Nanobody substitutions against a transposase helix-turn-helix domain

The target is a bacterial protein annotated as containing a putative transposase helix-turn-helix domain. Its binding site is mostly helical and mixes hydrophobic side chains with polar and charged ones. All structures and binding outcomes here come from computational prediction, not measurement.

Target sequence: MLKFSYKFRLYPNKTHLQKLESTLELSRELYNSALLHRISAWQKARYHVTYTEQANSLVEVKQVRPEFEEVHSQVLQDVLRRLDKNFRAFFRRLGNGEKPGFPRFKGRNWYKSFCYPQSGWQFLGDRKIQISKIGIIRVKVLVSMLLG

Starting nanobody: QVQLVETGGGLVQTGGSLRLSCKASGRTSSIAYVGWFRQAPGKERDFVAKIIWSRGSTTYADSVKGRFTISRDNASNMVYLLMNNLKPEDTAVYYCAATDIFFLGTKSPSDYHYWGQGTQVTVSS

A model of the two together, with the target as the first chain:
């Protein structure tokens, strides 16, 4: 099965930029809070919190922090998946005798991306992309790449 | 990284009133609940009251219901505990505590991640 990857430059307006930055900041906050949750559960009870447990908690998280309703749900789920992947990588390196590198809290300069892994976006043609919760943004193709 | 600092403790007569303040700083946007706990000498920390940081919904321990009021001012990052009709059994060190958004059990001290230094409240007969 052939896969293609495309890189685009976005041309956001001021409102788009505010929503993009808010999405990044909320994603970073969620990541750091989920990391703290895993650390605390292990320290207190030797309990390994799972991705599924944290993802299922998102309903209640939105109730105590309604700002997260302004982020597409799959973006939030992807944040939790990134954390889970980082823990899996840590344990794999630890088991292989490598430098394991424990997952770290993310400062503002270290959390620069978020992902719509399945839904929440659509190309509209005429060099525009619609992104859920953000808006319609003008784009320009920079690179296309065949991934195999 | 949330820092909490309590103020407003002191000595008061039975039937009197005090208002405790808790100033939050640091990553305050990550706070889900703020709570007050108290610890009398030789006893464990007991739940007093909690408030949802973003919404203002409140919960109280039965022993203080109707006498204590928790409130917040998110513009100044402050949480208050107004304590009316104080009794000698209210004498304790009072602690402000906060949870992060994944810590959704909220009446046990073990559910709270950030703690202040405590402020002494003494209610004399």
């Amino acid at each position: 099965m052939l896969k293609f990857s495309y890189k685009f430059r976005l041309y956001p307006n001021k409102t788009h930029l505010q929503k993009l930055e808010s999405t990044l900041e909320l994603s970073r906050e969620l990541y750091n809070s989920a990391l703290l949750h895993r650390i605390s559960a292990w320290q207190k009870a030797r309990y390994h919190v799972t991705y599924t447990e944290q993802a299922n908690s998102l309903v209640e998280v939105k109730q105590v922090r309604p700002e997260f309703e302004e982020v597409h749900s799959q973006v939030l789920q992807d944040v939790l998946r990134r954390l889970d992947k980082n823990f899996r990588a840590f344990f794999r390196r630890l088991g292989n005798g490598e430098k394991p590198g424990f997952p770290r809290f993310k400062g503002r300069n270290w959390y620069k991306s978020f992902c719509y892994p399945q839904s929440g976006w659509q190309f509209l043609g005429d060099r525009k992309i619609q992104i859920s919760k953000i808006g319609i943004i003008r784009v320009k193709v920079l690179v296309s790449m065949l991934l195999g | 990284q949330v820092q909490l600092v309590e103020t407003g403790g002191g000595l008061v007569q039975t039937g009197g009133s005090l208002r405790l303040s808790c100033k939050a700083s640091g990553r305050t946007s990550s706070i889900a609940y703020v709570g007050w706990f108290r610890q009398a000498p030789g006893k464990e920390r007991d739940f007093v009251a909690k408030i949802i940081w973003s919404r203002g919904s409140t919960t109280y321990a039965d022993s203080v219901k109707g006498r204590f009021t928790i409130s917040r001012d998110n513009a100044s990052n402050m949480v208050y505990l107004l304590m009316n009709n104080l009794k000698p059994e209210d004498t304790a060190v009072y602690y402000c505590a906060a949870t992060d958004i994944f810590f959704l059990g909220t009446k046990s001290p073990s559910d709270y991640h950030y703690w202040g230094q405590g402020t002494q409240v003494t209610v004399s007969s």

Both chains are numbered sequentially, without an antibody numbering scheme. The nanobody initially lays CDR3 along target Ser33, Leu36 and His37, while CDR1 and CDR2 gather around target Val64. Each mutant is compared with the parent sequence, meaning the best design so far.

The first mutant is S54K/R55Y/D100N. In CDR2, Ser54 hydrogen-bonds to the backbone of target Val64 and Arg55 grazes target Gln63 and Pro66; in CDR3, Asp100 hydrogen-bonds to target Ser33 and rests against Leu36. Compared with the parent sequence, the mutant gives looser predicted binding. It has no reliable placement on the target. Disturbed hydrogen bonds could be responsible, but the substitutions cannot be separated.

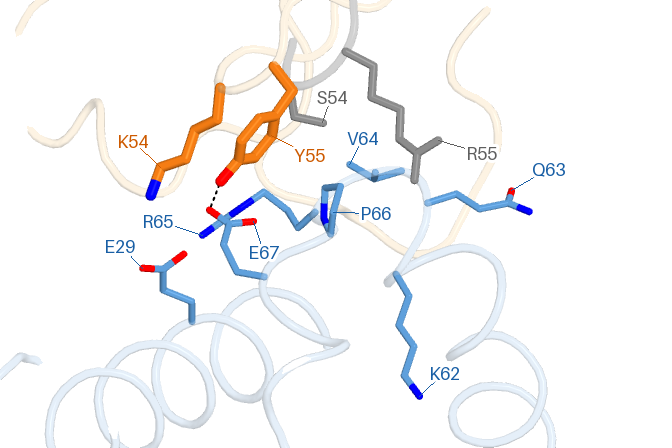
R55Y and S54K near target Gln63, Val64 and Pro66, with old side chains gray, new ones orange and target residues blue. Here and below, any dashes link polar atoms that lie close in one sampled model; some don't hold up in repeat predictions, and the text doesn't count them.

D100E/F102L/H113Q alters CDR3 alone. Besides Asp100, it replaces His113, which touches target Leu36, and Phe102, which fills a pocket lined by target Leu30, Ala34, His37, Val61 and Leu80. The predicted hold on the target is looser. No dependable complex emerges, so the cause is uncertain, although Phe102 has the most contact to lose in this background.

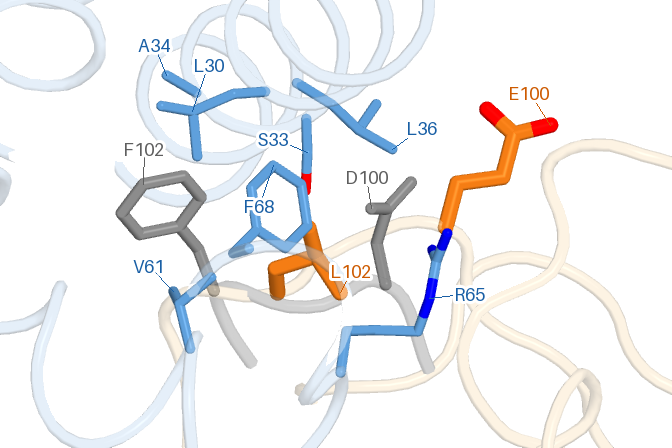
F102L and D100E near target Leu30, Ser33, Leu36 and Val61.

Y33F removes the hydroxyl from a CDR1 ring that leans on target Val64. The binder is predicted to perform like the parent sequence. Phe33 keeps the contact, suggesting that the hydroxyl adds little against this nonpolar side chain.

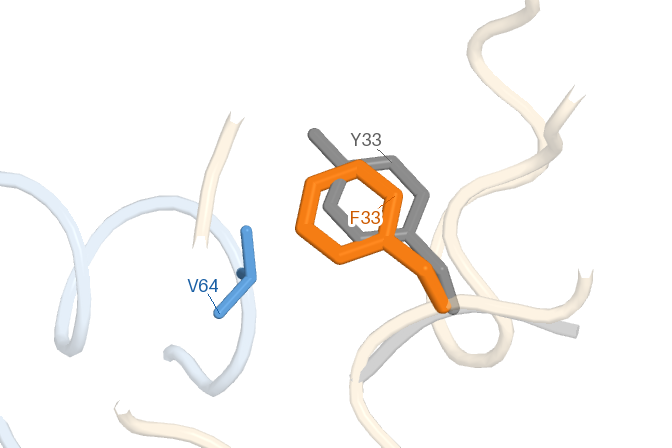
Y33F beside target Val64.

Y33D/D100N/L104G changes that same ring, the Asp100 bonded to target Ser33, and CDR3 Leu104, which lies against target Glu60 and Val64. Predicted binding is diminished. The binder's position is unresolved; stripping hydrophobic cover from target Val64 is a plausible cause, though Asn100 may contribute.

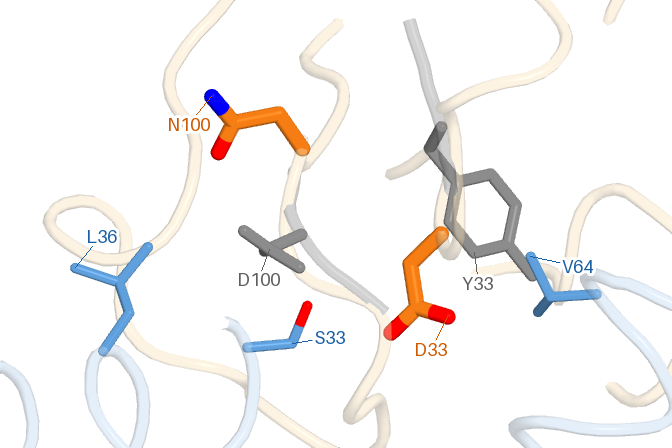
D100N and Y33D with target Ser33, Leu36 and Val64.

S30I enlarges a CDR1 serine that only brushes target Ser33 and Arg65. The modelled association is on par with that of the parent sequence. Ile30 settles against target Glu29, a contact that apparently adds too little on its own.

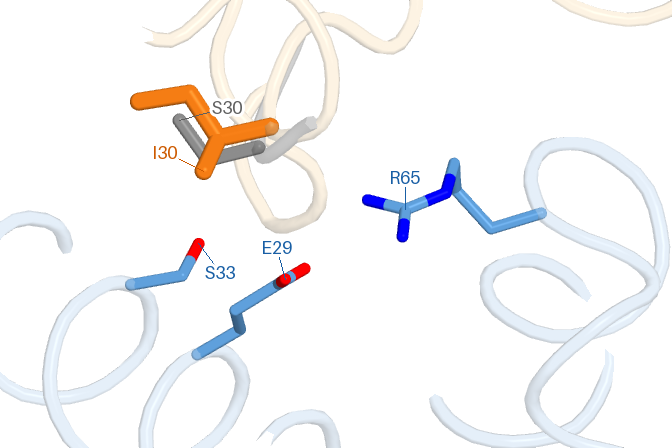
S30I near target Glu29, Ser33 and Arg65.

Y33P/S54I/I101W replaces Tyr33 and Ser54, both at target Val64, and CDR3 Ile101, which nestles among target Ser33, Val61, Arg65 and Phe68. This variant's predicted binding is far weaker than that of the parent sequence. It finds no credible pose. Proline may distort CDR1, isoleucine has no hydroxyl to offer, and tryptophan may crowd its recess.

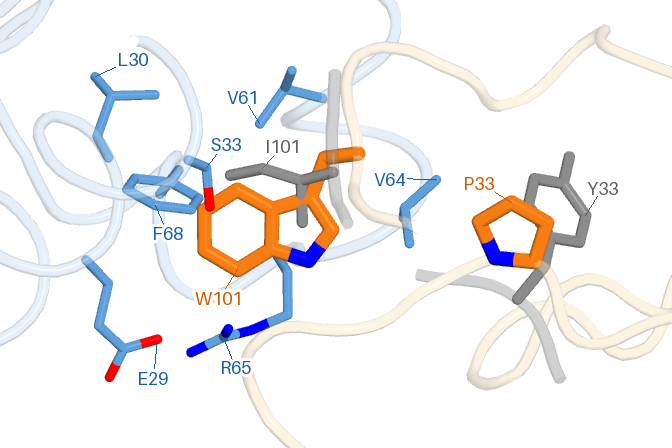
I101W and Y33P with target Ser33, Val61, Val64 and Phe68.

S30I/D100E/H113Q combines changes at Ser30, on the fringe of target Ser33 and Arg65, Asp100, bonded to target Ser33, and His113, against target Leu36. It produces much tighter predicted binding and becomes the parent sequence. Ile30 meets target Glu29, and Glu100 keeps both the Ser33 hydrogen bond and the Leu36 contact. Gln113 only skims target Leu36, and Leu104 leaves target Val64. These contacts do not explain so large a gain. S30I was neutral alone and the other two failed alongside F102L, so the credit belongs to the combination.

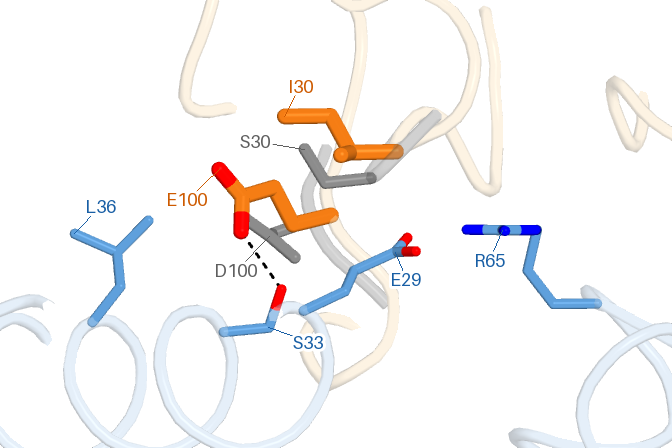
D100E and S30I near target Glu29, Ser33, Leu36 and Arg65.

S110L replaces a CDR3 serine whose backbone hydrogen-bonds to target Lys44. The computed hold is neither tighter nor looser. Leu110 keeps that bond, which needs no particular side chain, but finds no new packing in this pose.

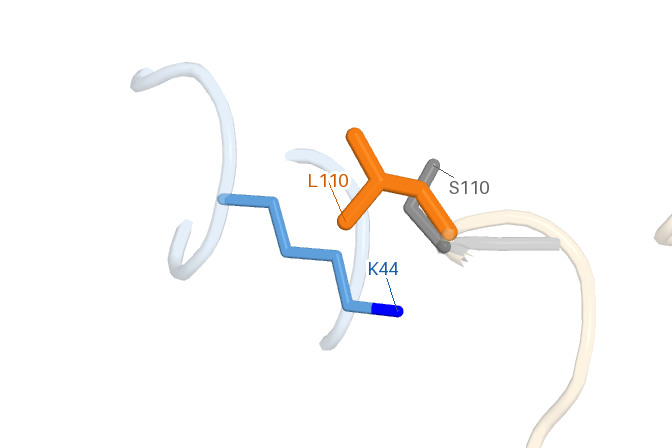
S110L beside target Lys44.

Y33F/F102L/K107E changes Tyr33 at target Val64, the pocket-filling Phe102, and CDR3 Lys107, which has no lasting target contact. The binder is predicted to outperform the parent sequence, and all three substitutions are carried forward. The pose shifts. Leu102 now lies among target Ser33, Val61, Val64, Arg65 and Phe68, roughly where Ile101 began, and its backbone hydrogen-bonds to Ser33. Ile101 moves to target Leu36, Glu100 bonds to target Ser33 through its backbone instead of its side chain, and binder Arg27 gains a salt bridge to target Glu29. Phe33 stays on target Val64, while Glu107 remains unengaged. The gain probably reflects this reseating of CDR3. Since F102L also appeared in a weaker mutant, its effect seems to depend on the accompanying residues.

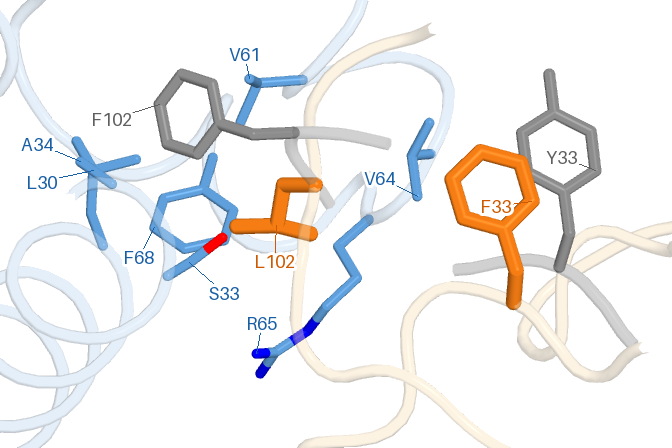
F102L and Y33F with target Ser33, Val61, Val64 and Phe68.

L102W/L104N/S108W changes the newly seated Leu102, Leu104 against target Glu60, and CDR3 Ser108, which grazes target Lys44. Predicted binding is greatly diminished. Trp102 spreads to target Glu29 and Leu30 but loses the backbone bond to Ser33. Asn104 adds a backbone bond to target Ser57, and Trp108 finds no steady partner. Binder Arg27 loses its salt bridges to target Glu25 and Glu29, along with an unfavorable approach to Arg28. The bulky ring at 102 may be displacing polar contacts worth more than its added packing.

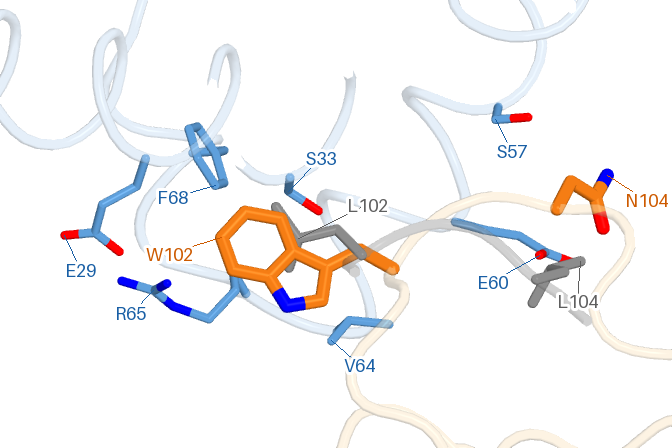
L102W and L104N near target Glu29, Ser33, Ser57 and Glu60.

S110L is tested again, with Ser110 now hydrogen-bonding to target Ser40 through both backbone and side chain. The modelled association is favored over that of the parent sequence, and Leu110 is kept. It retains the backbone bond and lies against target Gln43 and Lys44, while binder Ser108 also closes on Lys44. The shifted pose probably brings the nonpolar stems of these long side chains within reach of leucine, which would explain why the same substitution was neutral earlier.

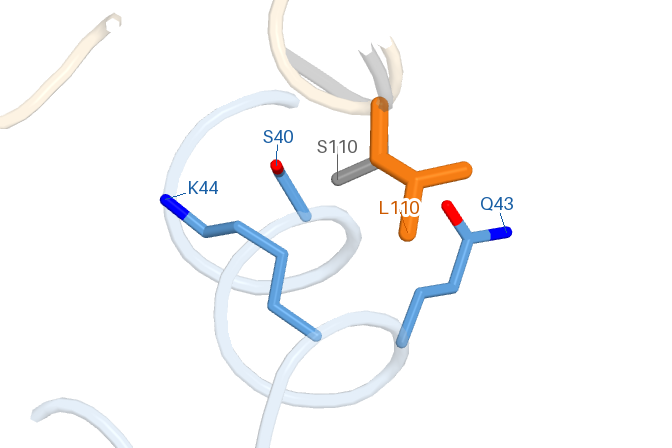
S110L with target Ser40, Gln43 and Lys44.

S54Q lengthens the CDR2 residue bonded to the backbone of target Val64. Predicted binding is on par with that of the parent sequence, so serine stays. Gln54 instead touches target Pro66 and hydrogen-bonds to Glu67, apparently an even trade.

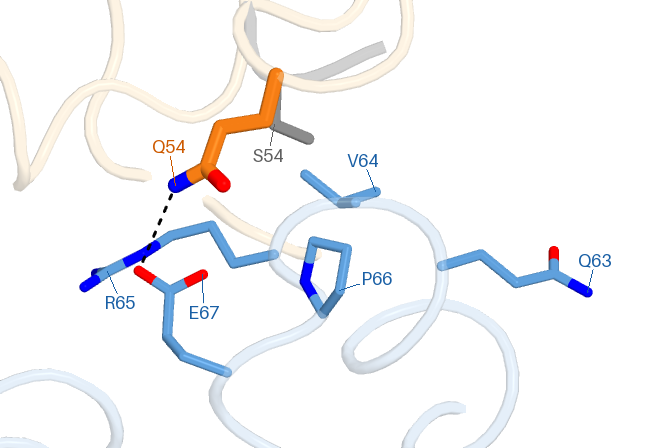
S54Q near target Val64, Pro66 and Glu67.

S54G/L102G/L104A trims Ser54 at target Val64, Leu102 in the Val61 and Phe68 recess, and Leu104 at target Glu60. The mutant gives much looser predicted binding. No trustworthy pose remains, probably because it removes a hydrogen bond and central hydrophobic bulk while making the loops more flexible.

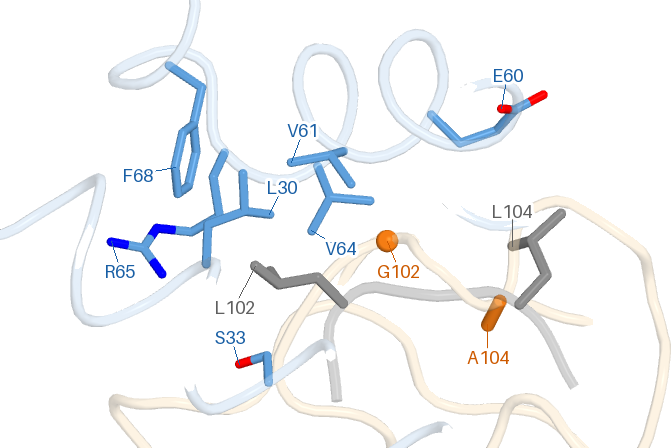
L102G and L104A with target Glu60, Val61, Val64 and Phe68.

S29Y/A32L/I101Q changes CDR1 Ser29, whose backbone bonds to target Arg65, CDR1 Ala32, at the edge of target Val64, and Ile101, against target Leu36 and His37. The predicted hold is far looser. With no dependable placement, crowding in CDR1 and a polar amide on a hydrophobic patch are only possible explanations.

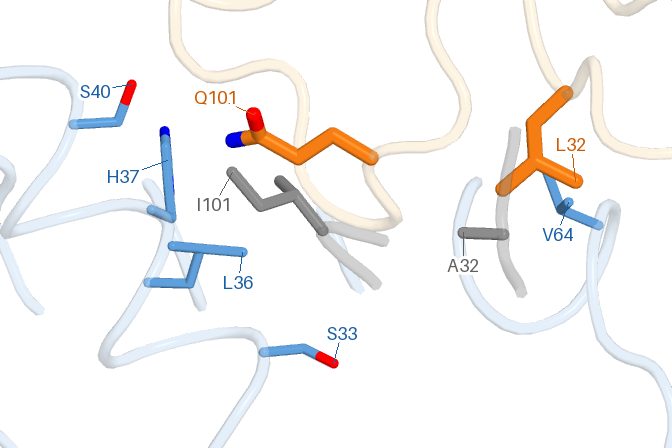
I101Q and A32L near target Leu36, His37 and Val64.

S29G/I101L/L110Q revisits Ser29 at target Arg65 and Ile101 at target Leu36 and His37, and adds Leu110 at target Ser40, Gln43 and Lys44. The binder is predicted to fall far short of the parent sequence. Leu101 keeps its partners, but Gly29 and Gln110 lose their backbone bonds and make only glancing contact. Glu100, Leu102 and Leu104 also lose packing on target Leu36, Val64 and Glu60, respectively. Releasing both flanks may loosen the center.

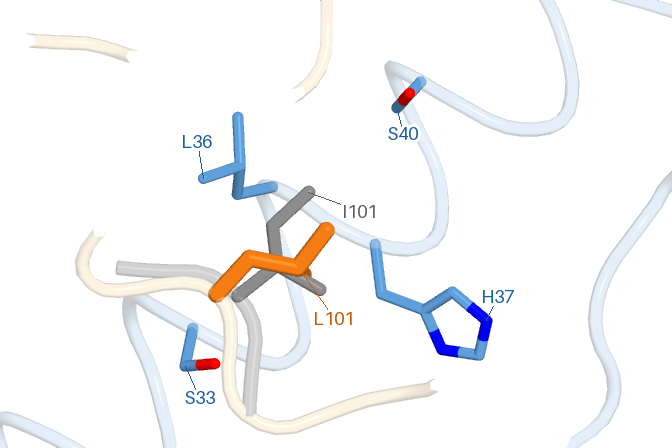
I101L beside target Ser33, Leu36, His37 and Ser40.

I30L/L102F/L110W replaces Ile30 on target Glu29, Leu102 in its recess, and Leu110 on target Gln43 and Lys44. Predicted binding is sharply diminished. The pose shifts, with Phe102 back in its original pocket by target Leu30, Ala34 and Leu80. Leu30 of the binder hardly reaches target Glu29, and Trp110 holds target Lys44 without the Ser40 bond. Some early contacts return, but Arg27 loses both salt bridges. Undoing the reseating of CDR3 is a likely cause, though no substitution is isolated.

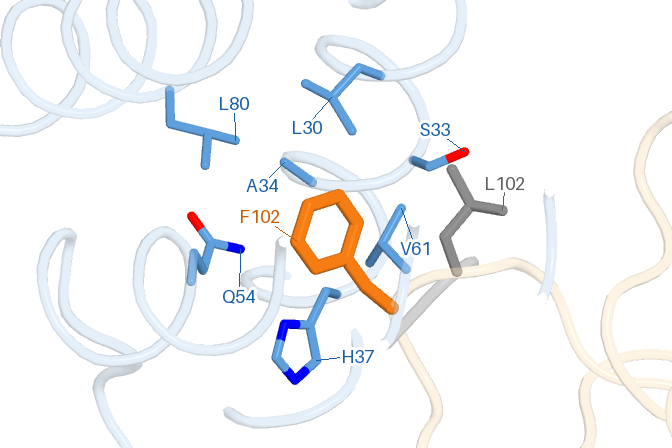
L102F with target Leu30, Ala34, His37, Val61 and Leu80.

F33W enlarges the CDR1 ring on target Val64. The modelled association is disfavored relative to the parent sequence. Trp33 still touches Val64, but binder Leu104 loses target Glu60, suggesting that the larger ring nudges CDR3 aside.

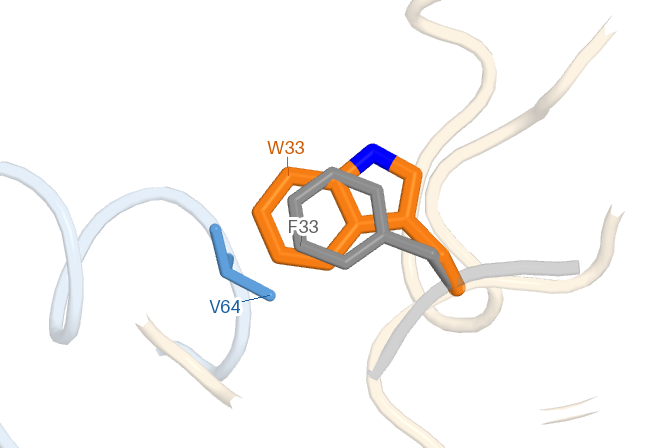
F33W beside target Val64.

The best design carries S30I/Y33F/D100E/F102L/K107E/S110L/H113Q. Its interface is confidently modelled, and it is predicted to bind far better than the starting nanobody.

Final sequence: QVQLVETGGGLVQTGGSLRLSCKASGRTSIIAFVGWFRQAPGKERDFVAKIIWSRGSTTYADSVKGRFTISRDNASNMVYLLMNNLKPEDTAVYYCAATEILFLGTESPLDYQYWGQGTQVTVSS

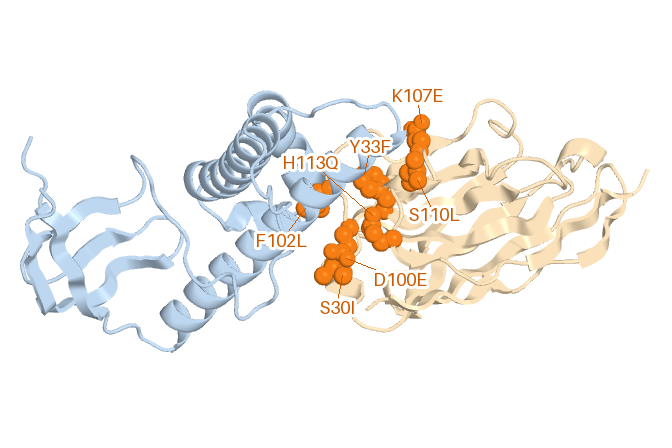
The final complex, with the target pale blue, the binder pale orange and side chains that differ from the start as orange spheres.

The predictions favor a hydrophobic CDR3 center. In the final design, binder Phe103 occupies the pocket first held by Phe102, lined by target Leu30, Ala34, His37, Gln54, Ser57 and Val61, so that pocket takes an aromatic ring in either pose. Binder Leu102 fills the neighboring recess at target Val61, Val64, Arg65 and Phe68, Ile101 covers target Leu36 and His37, and Leu104 rests on target Glu60. Glu100 and Gln113 border target Leu36, and their benefit appears only in combination with Ile30.

Around this center, the predictions favor phenylalanine or tyrosine at binder position 33, serine or glutamine at 54, and leucine at 110 once it can reach target Gln43 and Lys44. Polar anchors worth preserving include the backbone bonds from binder positions 100 and 102 to target Ser33, from 29 to target Arg65 and from 110 to target Ser40. The same goes for the salt bridges from binder Arg27 to target Glu25 and Glu29, despite the nearby target Arg28 and Arg108, and from binder Asp111 to target Lys44.

The predictions disfavor tryptophan at binder position 33 and, on evidence from combined substitutions only, larger rings or glycine at 102 in the final pose, small or polar residues at 104, and glutamine at 101 or 110. They favor side chains sized to the current pose, so a neutral substitution deserves another look after CDR3 moves.